Designing a minibinder against an Odoribacter periplasmic heavy metal sensor

The target is a periplasmic heavy metal sensor from Odoribacter, or possibly one domain of it: MKKILWTICLLWVAVAAGYAQPGKLSDEKRKEFDAQKVAFFTQELELSPEEAAVFWPLYNEMQKKVREREGAIKQEFHKIRDAEHPKNEDYVTSLNKILDAEQQKCDIKKEYYRKMLDQLPAAKIWKLGDAERKFHRELFDKLRRESMPRK

The starting design is a 93-residue minibinder: MDDIEELKEEIKFLQKELREIREFLKKNNLENDPELEALAEKAQDILEDFKEALSSGSGSIIGKAIVSDSTLEEVIKLLYILLSEVKAYEKRK

Predicted starting complex, target first:
Amino acid sequence: MKKILWTICLLWVAVAAGYAQPGKLSDEKRKEFDAQKVAFFTQELELSPEEAAVFWPLYNEMQKKVREREGAIKQEFHKIRDAEHPKNEDYVTSLNKILDAEQQKCDIKKEYYRKMLDQLPAAKIWKLGDAERKFHRELFDKLRRESMPRK
Amino acid sequence: MDDIEELKEEIKFLQKELREIREFLKKNNLENDPELEALAEKAQDILEDFKEALSSGSGSIIGKAIVSDSTLEEVIKLLYILLSEVKAYEKRK
């Protein structure tokens, strides 16, 4: 009786440890992807180890807050899309919320660029947008090279 | 982005890649894997949002709000994960 209960508990621990849990694999692959991003940006911006230690917490926090506003925008877009008969007021409300969220994204970027400029060389921060574009281009080109074969 | 048509072509490529991945999963009886299906469905939802937002007004405020740099990066991330699993399955075969 006790051995059977102990074995059942071990099975539940193994399930909780992720052997059967959805999402575990995607978390590992996301971390690998994020490590590639860190390496790419650190090289492109020519960040020293000390500068990288300052940059990444600020950049990641900025991106998190921006994504939260993008989530709110997506919510409003879906609300109008999924409404059976949206009224004029529904369009006005959702459009205003989308525009407000876009303004908030700009305000967040301004705040975090100011924080980065307080601690990091402005010439390196100037290159951040270009580093972002180059990273996304590299990812897209790599996906195209590694795509499913056609015929 | 100075070329909305280029963005539309890139989105079409991503949609095609996802379709081929999903066909592979179905052919190999992997479509019932809840992790792979969740990733594919999330990628599908993002790409459908992109298609709808761009068709209703290319370069519009709503289109630019939906097709942001971070949401594009997310769907590329999901496709990389899915392709990695497809390639791992092919090695085990």
């Amino acid at each position: 009786m006790k051995k059977i209960l102990w074995t059942i508990c071990l099975l539940w621990v193994a399930v909780a440890a992720g052997y059967a849990q959805p999402g575990k694999l995607s978390d590992e692959k996301r971390k690998e992807f994020d490590a590639q991003k860190v390496a790419f940006f650190t090289q492109e911006l020519e960040l020293s180890p000390e500068e990288a230690a300052v940059f990444w917490p600020l950049y990641n926090e900025m991106q998190k807050k921006v994504r939260e506003r993008e989530g709110a925008i997506k919510q409003e877009f879906h609300k109008i899309r999924d409404a059976e008969h949206p009224k004029n007021e529904d369009y006005v409300t959702s459009l205003n919320k989308i525009l407000d969220a876009e303004q908030q994204k700009c305000d967040i970027k301004k705040e975090y660029y100011r924080k980065m400029l307080d601690q990091l060389p402005a010439a390196k921060i100037w290159k951040l947008g270009d580093a972002e574009r180059k990273f996304h281009r590299e990812l897209f080109d790599k996906l195209r090279r590694e795509s499913m074969p056609r015929k | 982005m100075d070329d909305i048509e280029e963005l539309k072509e890139e989105i079409k490529f991503l949609q095609k890649e996802l379709r081929e991945i999903r066909e592979f999963l179905k052919k190999n009886n992997l479509e019932n894997d809840p992790e792979l299906e969740a990733l594919a469905e999330k990628a599908q939802d993002i790409l459908e949002d992109f298609k709808e937002a761009l068709s209703s007004g290319s370069g519009s405020i709503i289109g630019k709000a939906i097709v942001s740099d971070s949401t594009l990066e997310e769907v590329i991330k999901l496709l990389y994960i899915l392709l990695s699993e497809v390639k791992a399955y092919e090695k085990r075969k």

Every structure and binding effect described here is predicted by computer rather than measured.

The binder has four helices. Helix 1 lies against target Phe140, Leu143 and Met148. Helices 2 and 3 meet target Phe77 and its neighbours, including the positive Lys74 and Arg81. Helix 4 reaches both the target stretch around Arg30 and Phe33 and the one from His136 to Met148. Each trial makes one or more swaps in the running best, initially the starting design.

1. Problem: What does F13G + S70E + S84D do? Solution: The modelled interaction gets weaker. Glycine removes the binder ring that rests on target Phe140, Leu143 and Arg144, and binder Glu17 loses its hydrogen bond to the target Met148 backbone. Binder position 70 switches its hydrogen bond from target Glu70 to Gln63, while binder Asp84 gains a salt bridge to target Lys29. Lost packing is a plausible cause, but no swap is isolated.

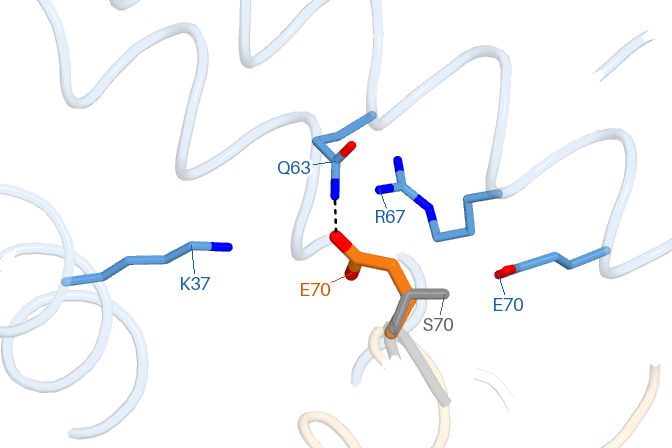
S70E is shown with the old side chain gray, the new one orange, and target Lys37, Gln63, Arg67 and Glu70 blue. Here and below, any dashes link polar atoms that lie close in one sampled model; only those that persist from model to model count as bonds in the text.

2. Problem: How does K77Q in helix 4 fare? Solution: It ranks about the same. Glutamine keeps the contact with target Phe33 but gives up both a salt bridge to target Asp34 and a like-charge encounter with target Arg30. The lost attraction and relieved repulsion may cancel.

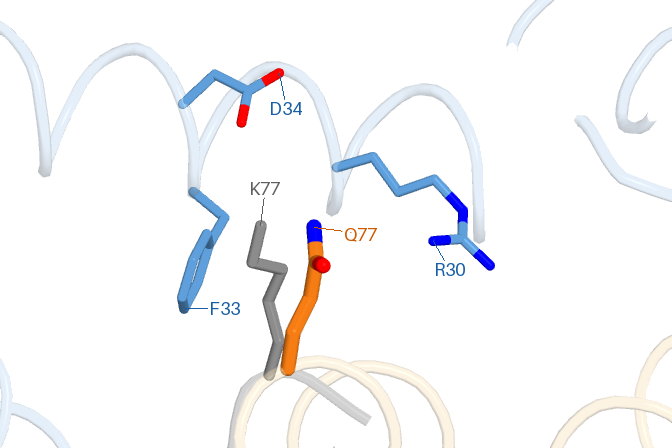
K77Q appears beside target Arg30, Phe33 and Asp34.

3. Problem: What follows from D45E in helix 2? Solution: The modelled interaction is essentially unchanged. Aspartate has no lasting partner here, whereas the longer glutamate reaches target Lys74 and forms a salt bridge. Such pairs often add little when water competes for both charges.

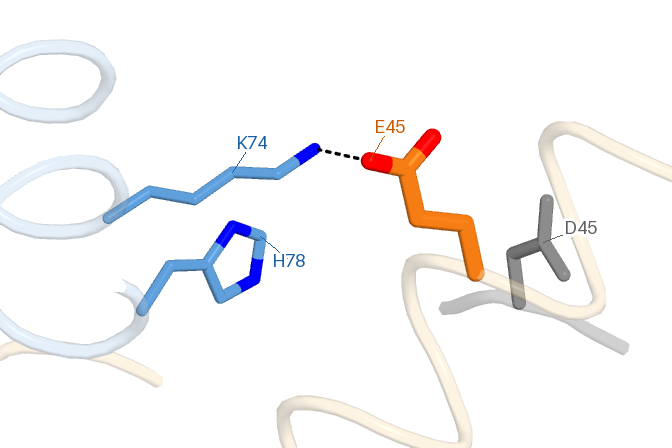
D45E is drawn with target Lys74 and His78.

4. Problem: What happens with Y80D in helix 4? Solution: The rank holds steady. Tyrosine's packing against target Lys142 becomes a salt bridge, but the aspartate also sits near the negative target Glu146. Binder Phe13 adds contact with target Ser147. The ring at position 80 appears dispensable.

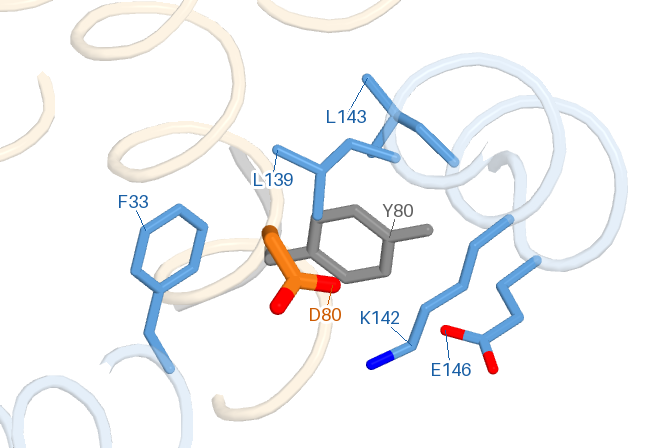
Y80D is shown among target Phe33, Lys142 and Glu146.

5. Problem: Where does E52S + K64R + S70N rank? Solution: It is about level with the running best. Binder Ser52 still touches target Phe77 but cannot keep the salt bridge to Arg81. Binder Asn70 retains the hydrogen bond to target Glu70, adds one to Gln63 and lies against Arg67. Binder position 64 has no stable partner either way. Gains and losses may balance, or each may be small.

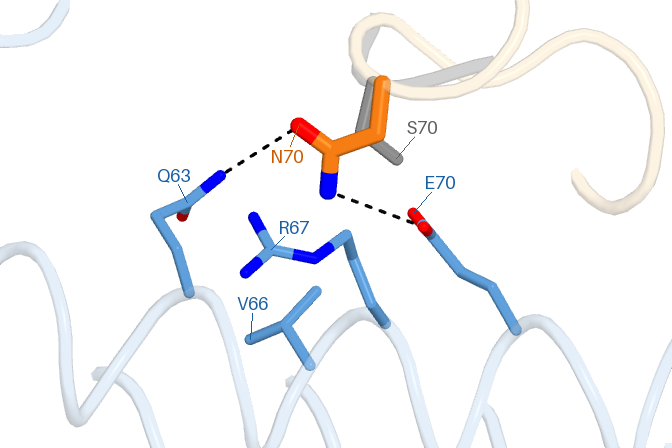
S70N appears with target Gln63, Val66, Arg67 and Glu70.

6. Problem: What is the effect of D49S in helix 2? Solution: The design ranks lower. Binder Asp49 forms salt bridges with target Lys74 and Arg81, and both rests against and hydrogen-bonds to target His78. Serine keeps only the hydrogen bond. Although binder Asp33 picks up contact with target Pro22, this lone swap suggests that the basic patch needs a negative partner here.

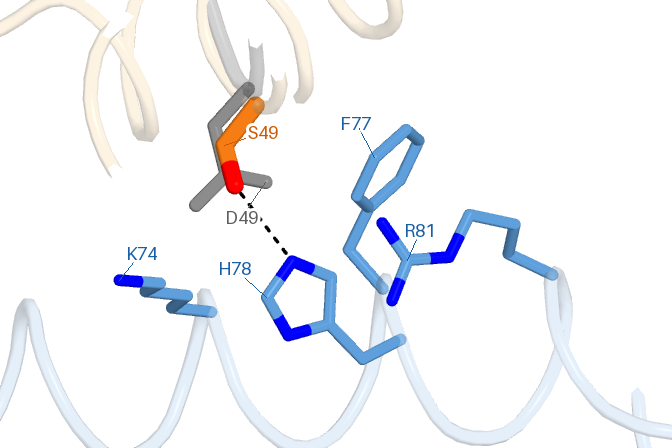
D49S is drawn beside target Lys74, Phe77, His78 and Arg81.

7. Problem: How does K16Y + A65I + Y80S compare? Solution: There is no clear change in the modelled interaction. Binder Tyr16 replaces a like-charge approach to target Arg150 with packing. Binder Ile65 adds target Ile98 to alanine's partners, Ile73 and Glu102, while binder Ser80 loses target Lys142. Position 65 seems to have room for a larger nonpolar group.

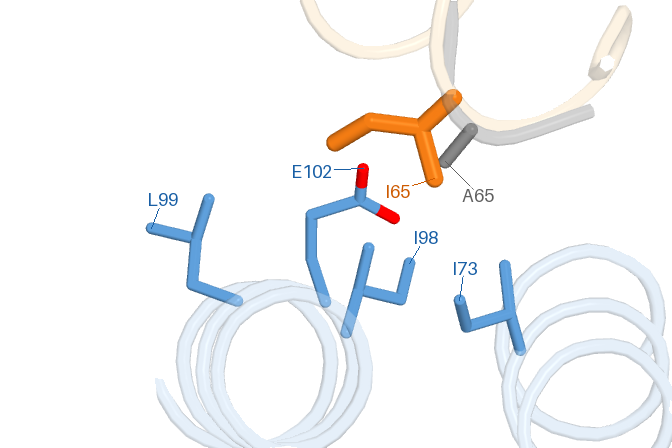
A65I is shown with target Ile73, Ile98, Leu99 and Glu102.

8. Problem: What comes of E35D + E52D + K77Q? Solution: The ranking is much as before. Binder Asp35 draws back from target Gly23, while binder Asp52, though shorter, preserves the contact with target Phe77 and the salt bridge to Arg81. Binder Gln77 again keeps only target Phe33, consistent with trial 2.

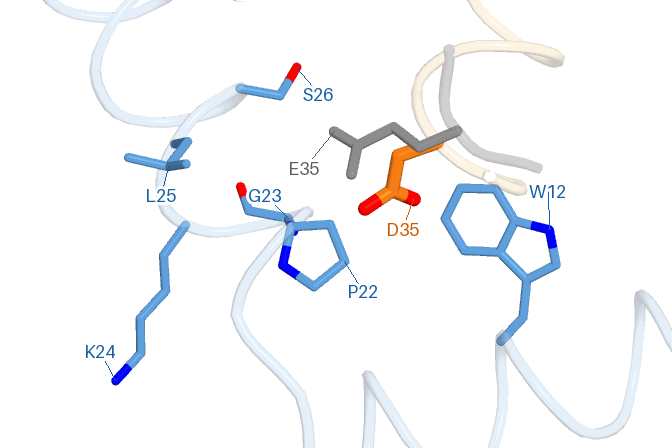
E35D appears near target Pro22, Gly23 and Ser26.

9. Problem: What does Y80F + L83E + K87E do in helix 4? Solution: The modelled interaction stays about as strong. Binder Phe80 touches target Phe33 as well as Lys142. Binder Glu83 trades packing on target Leu143 and Met148 for a salt bridge to Arg150, and binder Glu87 loses lysine's bonds to target Glu146. Binder Glu17, Glu20 and Ile21 also let go of target Met148. The contacts do not explain why these losses cost so little.

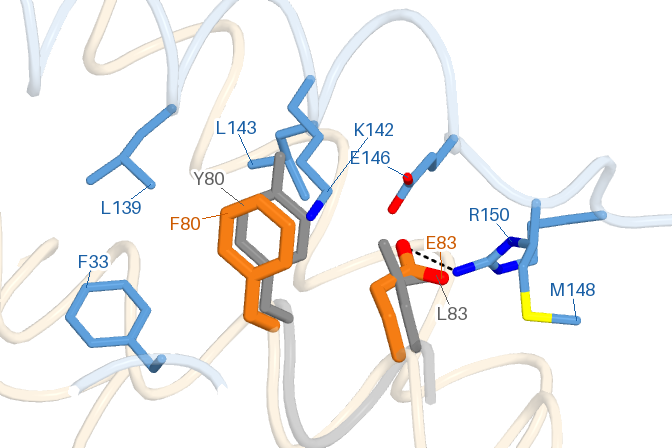
Y80F and L83E are drawn with target Phe33, Lys142, Leu143, Met148 and Arg150.

10. Problem: How does F13M + E35S + A53I fare? Solution: It ranks far lower. Binder Met13 keeps target Phe140 and Arg144 but loses Leu143, and binder Ser35 leaves target Gly23. Binder Ile53 meets target Phe77, as alanine does, but with more bulk. Binder Glu17 again loses its backbone hydrogen bond. The missing ring or crowding at position 53 could be responsible, but the trial cannot separate the swaps.

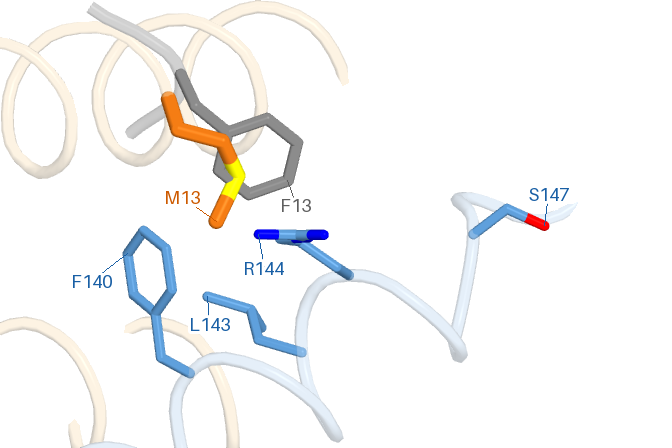
F13M is shown against target Phe140, Leu143, Arg144 and Ser147.

11. Problem: What happens with E35K in helix 2? Solution: The rank hardly moves. Lysine only grazes target Gly23, where glutamate makes closer contact, and target Lys29 passes from binder Ile81 to Tyr80. Tolerance of a reversed charge suggests that position 35 contributes little.

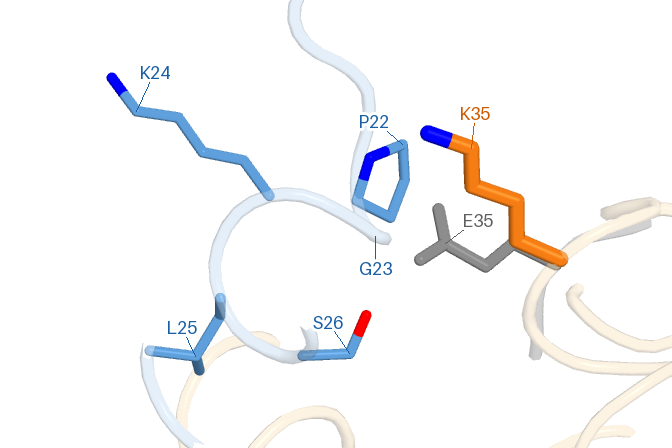
E35K appears beside target Gly23, Lys24 and Leu25.

12. Problem: What follows from A65K in helix 3? Solution: The modelled interaction weakens. Lysine touches target Glu102 without forming a salt bridge and loses alanine's contact with target Ile73. Neighbouring contacts shift, and binder Ile62 comes off target Phe77. Since isoleucine is tolerated in trial 7, a long, charged chain beside this nonpolar patch is a likelier cause than bulk alone.

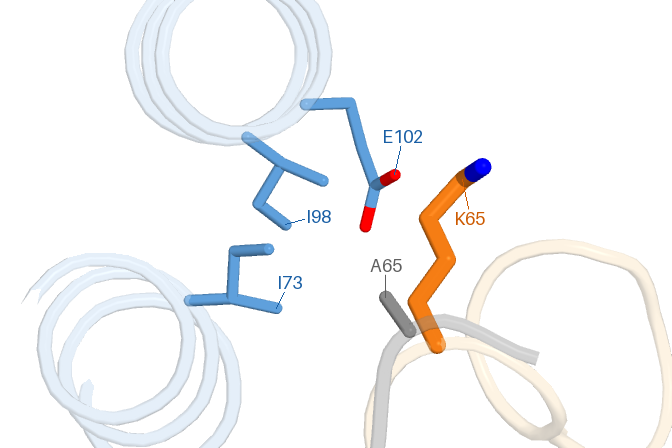
A65K is drawn with target Ile73, Ile98 and Glu102.

13. Problem: Where does I21L + A53I + L83I rank? Solution: It falls below the running best. Binder Leu21 scarcely reaches target Met148, and binder Ile83 exchanges target Leu143 and Met148 for Glu146. Binder Ile53 touches target Lys74 as well as Phe77, while binder Ile66 loses that ring. Hydrogen bonds are both lost and gained elsewhere. A53I is shared with trial 10, making it a suspect, though an unproven one.

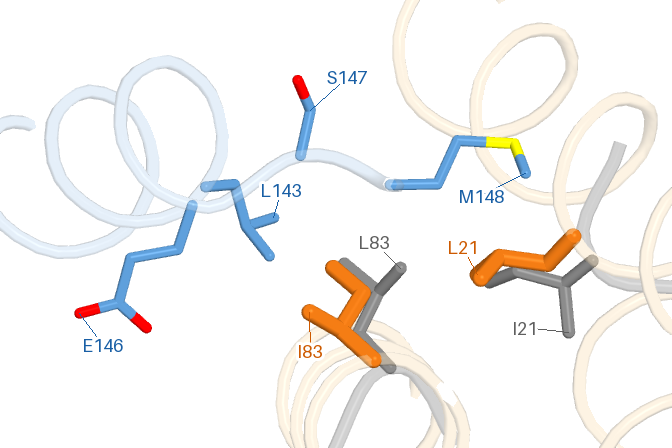
L83I and I21L are shown with target Leu143, Glu146 and Met148.

14. Problem: What is the effect of E74A in helix 4? Solution: The modelled interaction is about the same. The salt bridge to target Arg30 disappears and alanine finds no replacement, so that charge pair appears to carry little weight.

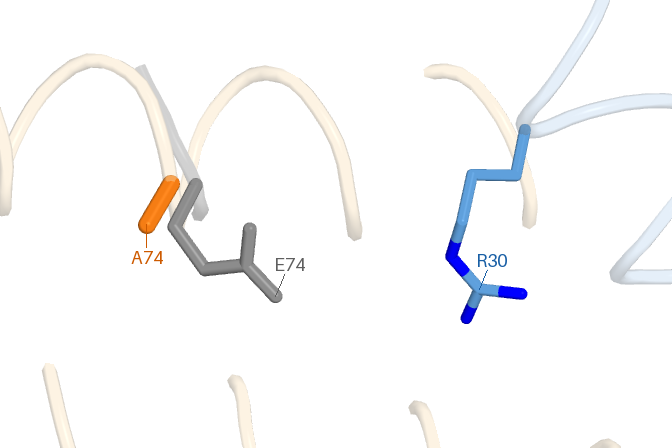
E74A appears beside target Arg30.

15. Problem: How does I76L in helix 4 compare? Solution: The modelled interaction gets stronger, and this design becomes the running best. Isoleucine contacts only target Leu139, whereas leucine also reaches His136 and Phe140. Binder Tyr80 gains contact with target Phe33. Leucine is the same size but branches farther from the backbone, which probably fits this largely nonpolar surface better. It also generally suits helices.

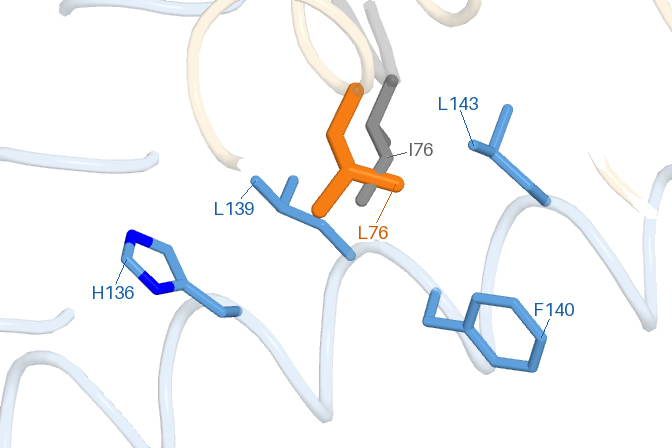
I76L is drawn among target His136, Leu139, Phe140 and Leu143.

16. Problem: With Leu76 carried forward, what does D33N do? Solution: The design ranks about equally. This binder loop position has no persistent target contact before or after, which may explain the indifference. Elsewhere, binder Ile66 gains contact with target Ile73, and binder Glu35 loses a hydrogen bond to target Ser26.

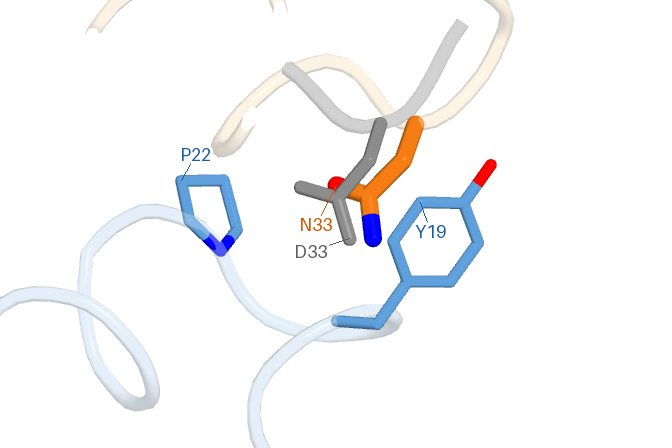
D33N is shown with target Tyr19 and Pro22.

17. Problem: What comes of E10P + E17K + E20L in helix 1? Solution: It ranks higher, and all three swaps enter the running best. Binder Pro10 and Leu20 stay against target Phe140 and Met148 respectively, giving up salt bridges to target Arg137 and Arg150. Binder Lys17 touches target Leu143 and hydrogen-bonds to the backbone of Leu143 and Glu146 instead of Met148. Binder Phe24 gains target Pro149, while binder Leu83 leaves target Met148 and binder Lys87 loses its backbone hydrogen bond. Lysine's amine may suit the carbonyls where the target helix ends, and leucine may suit methionine, but the credit belongs to the set.

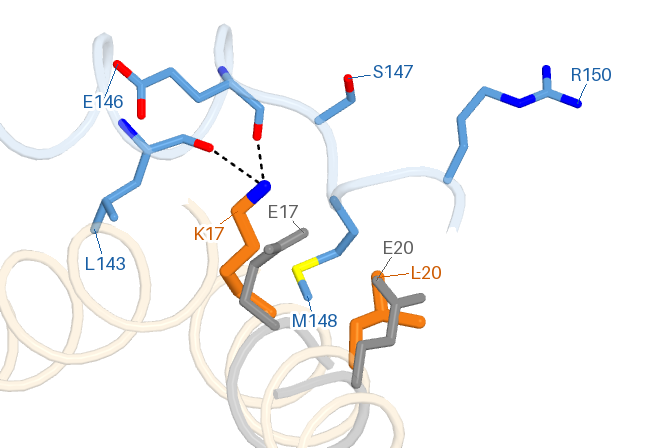
E17K and E20L appear with target Leu143, Glu146, Met148 and Arg150.

18. Problem: How does D45E + L83N + K87R fare? Solution: The modelled interaction changes little, so the running best stays. Binder Asp45 already pairs with target Lys74 in this design; Glu45 keeps that salt bridge while binder Asp49 loses its own to the same lysine. Binder Asn83 turns packing on target Glu146 into a hydrogen bond and touches Leu143, but binder Arg87 only brushes that glutamate. Contacts seem mostly to be redistributed.

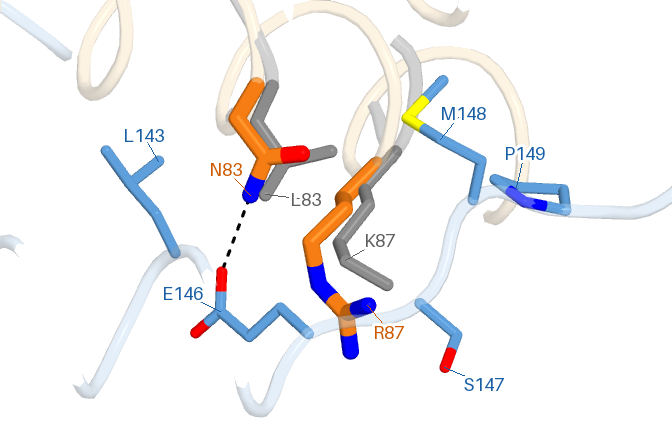
L83N and K87R are drawn beside target Leu143, Glu146 and Ser147.

The best design overall carries E10P + E17K + E20L + I76L and ranks far higher than the start, with a confidently predicted interface. Its sequence is: MDDIEELKEPIKFLQKKLRLIREFLKKNNLENDPELEALAEKAQDILEDFKEALSSGSGSIIGKAIVSDSTLEEVLKLLYILLSEVKAYEKRK

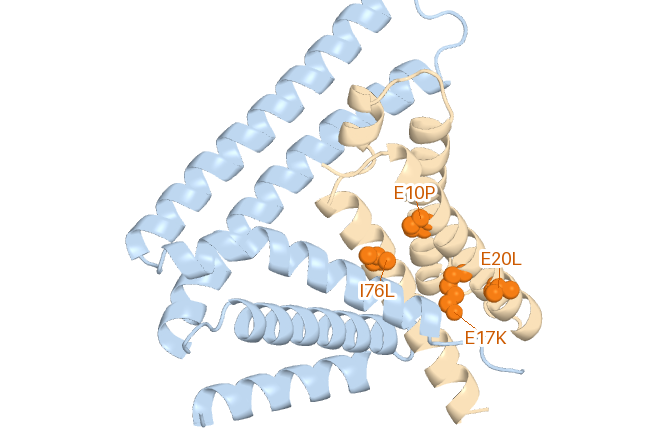
The whole final complex is shown with the target pale blue, the binder pale orange and the side chains that differ from the start as orange spheres.

What does this target want from a binder? The predictions favor close nonpolar packing over target Leu139, Phe140 and Leu143. Leucine at binder position 76 is the clearest case, since it helps on its own. Binder Phe13 also looks worth keeping, although its replacements come only with other swaps. Along helix 1, the predictions favor binder Pro10, Lys17 and Leu20 as a group, offering nonpolar contacts to target Phe140 and Met148 and a hydrogen-bond donor to the backbone between them.

Around target Phe77, they favor an acidic side chain at binder position 49, facing target Lys74 and Arg81, a nonpolar one at binder position 65, and probably a small one at 53. They argue against serine at 49 and lysine at 65 and, less certainly, against isoleucine at 53 or removing the ring at 13. Binder positions 33, 35, 45, 74, 77 and 80 tolerate the single swaps tried. Away from position 49, predicted binding seems to depend more on side-chain fit than on adding or preserving salt bridges.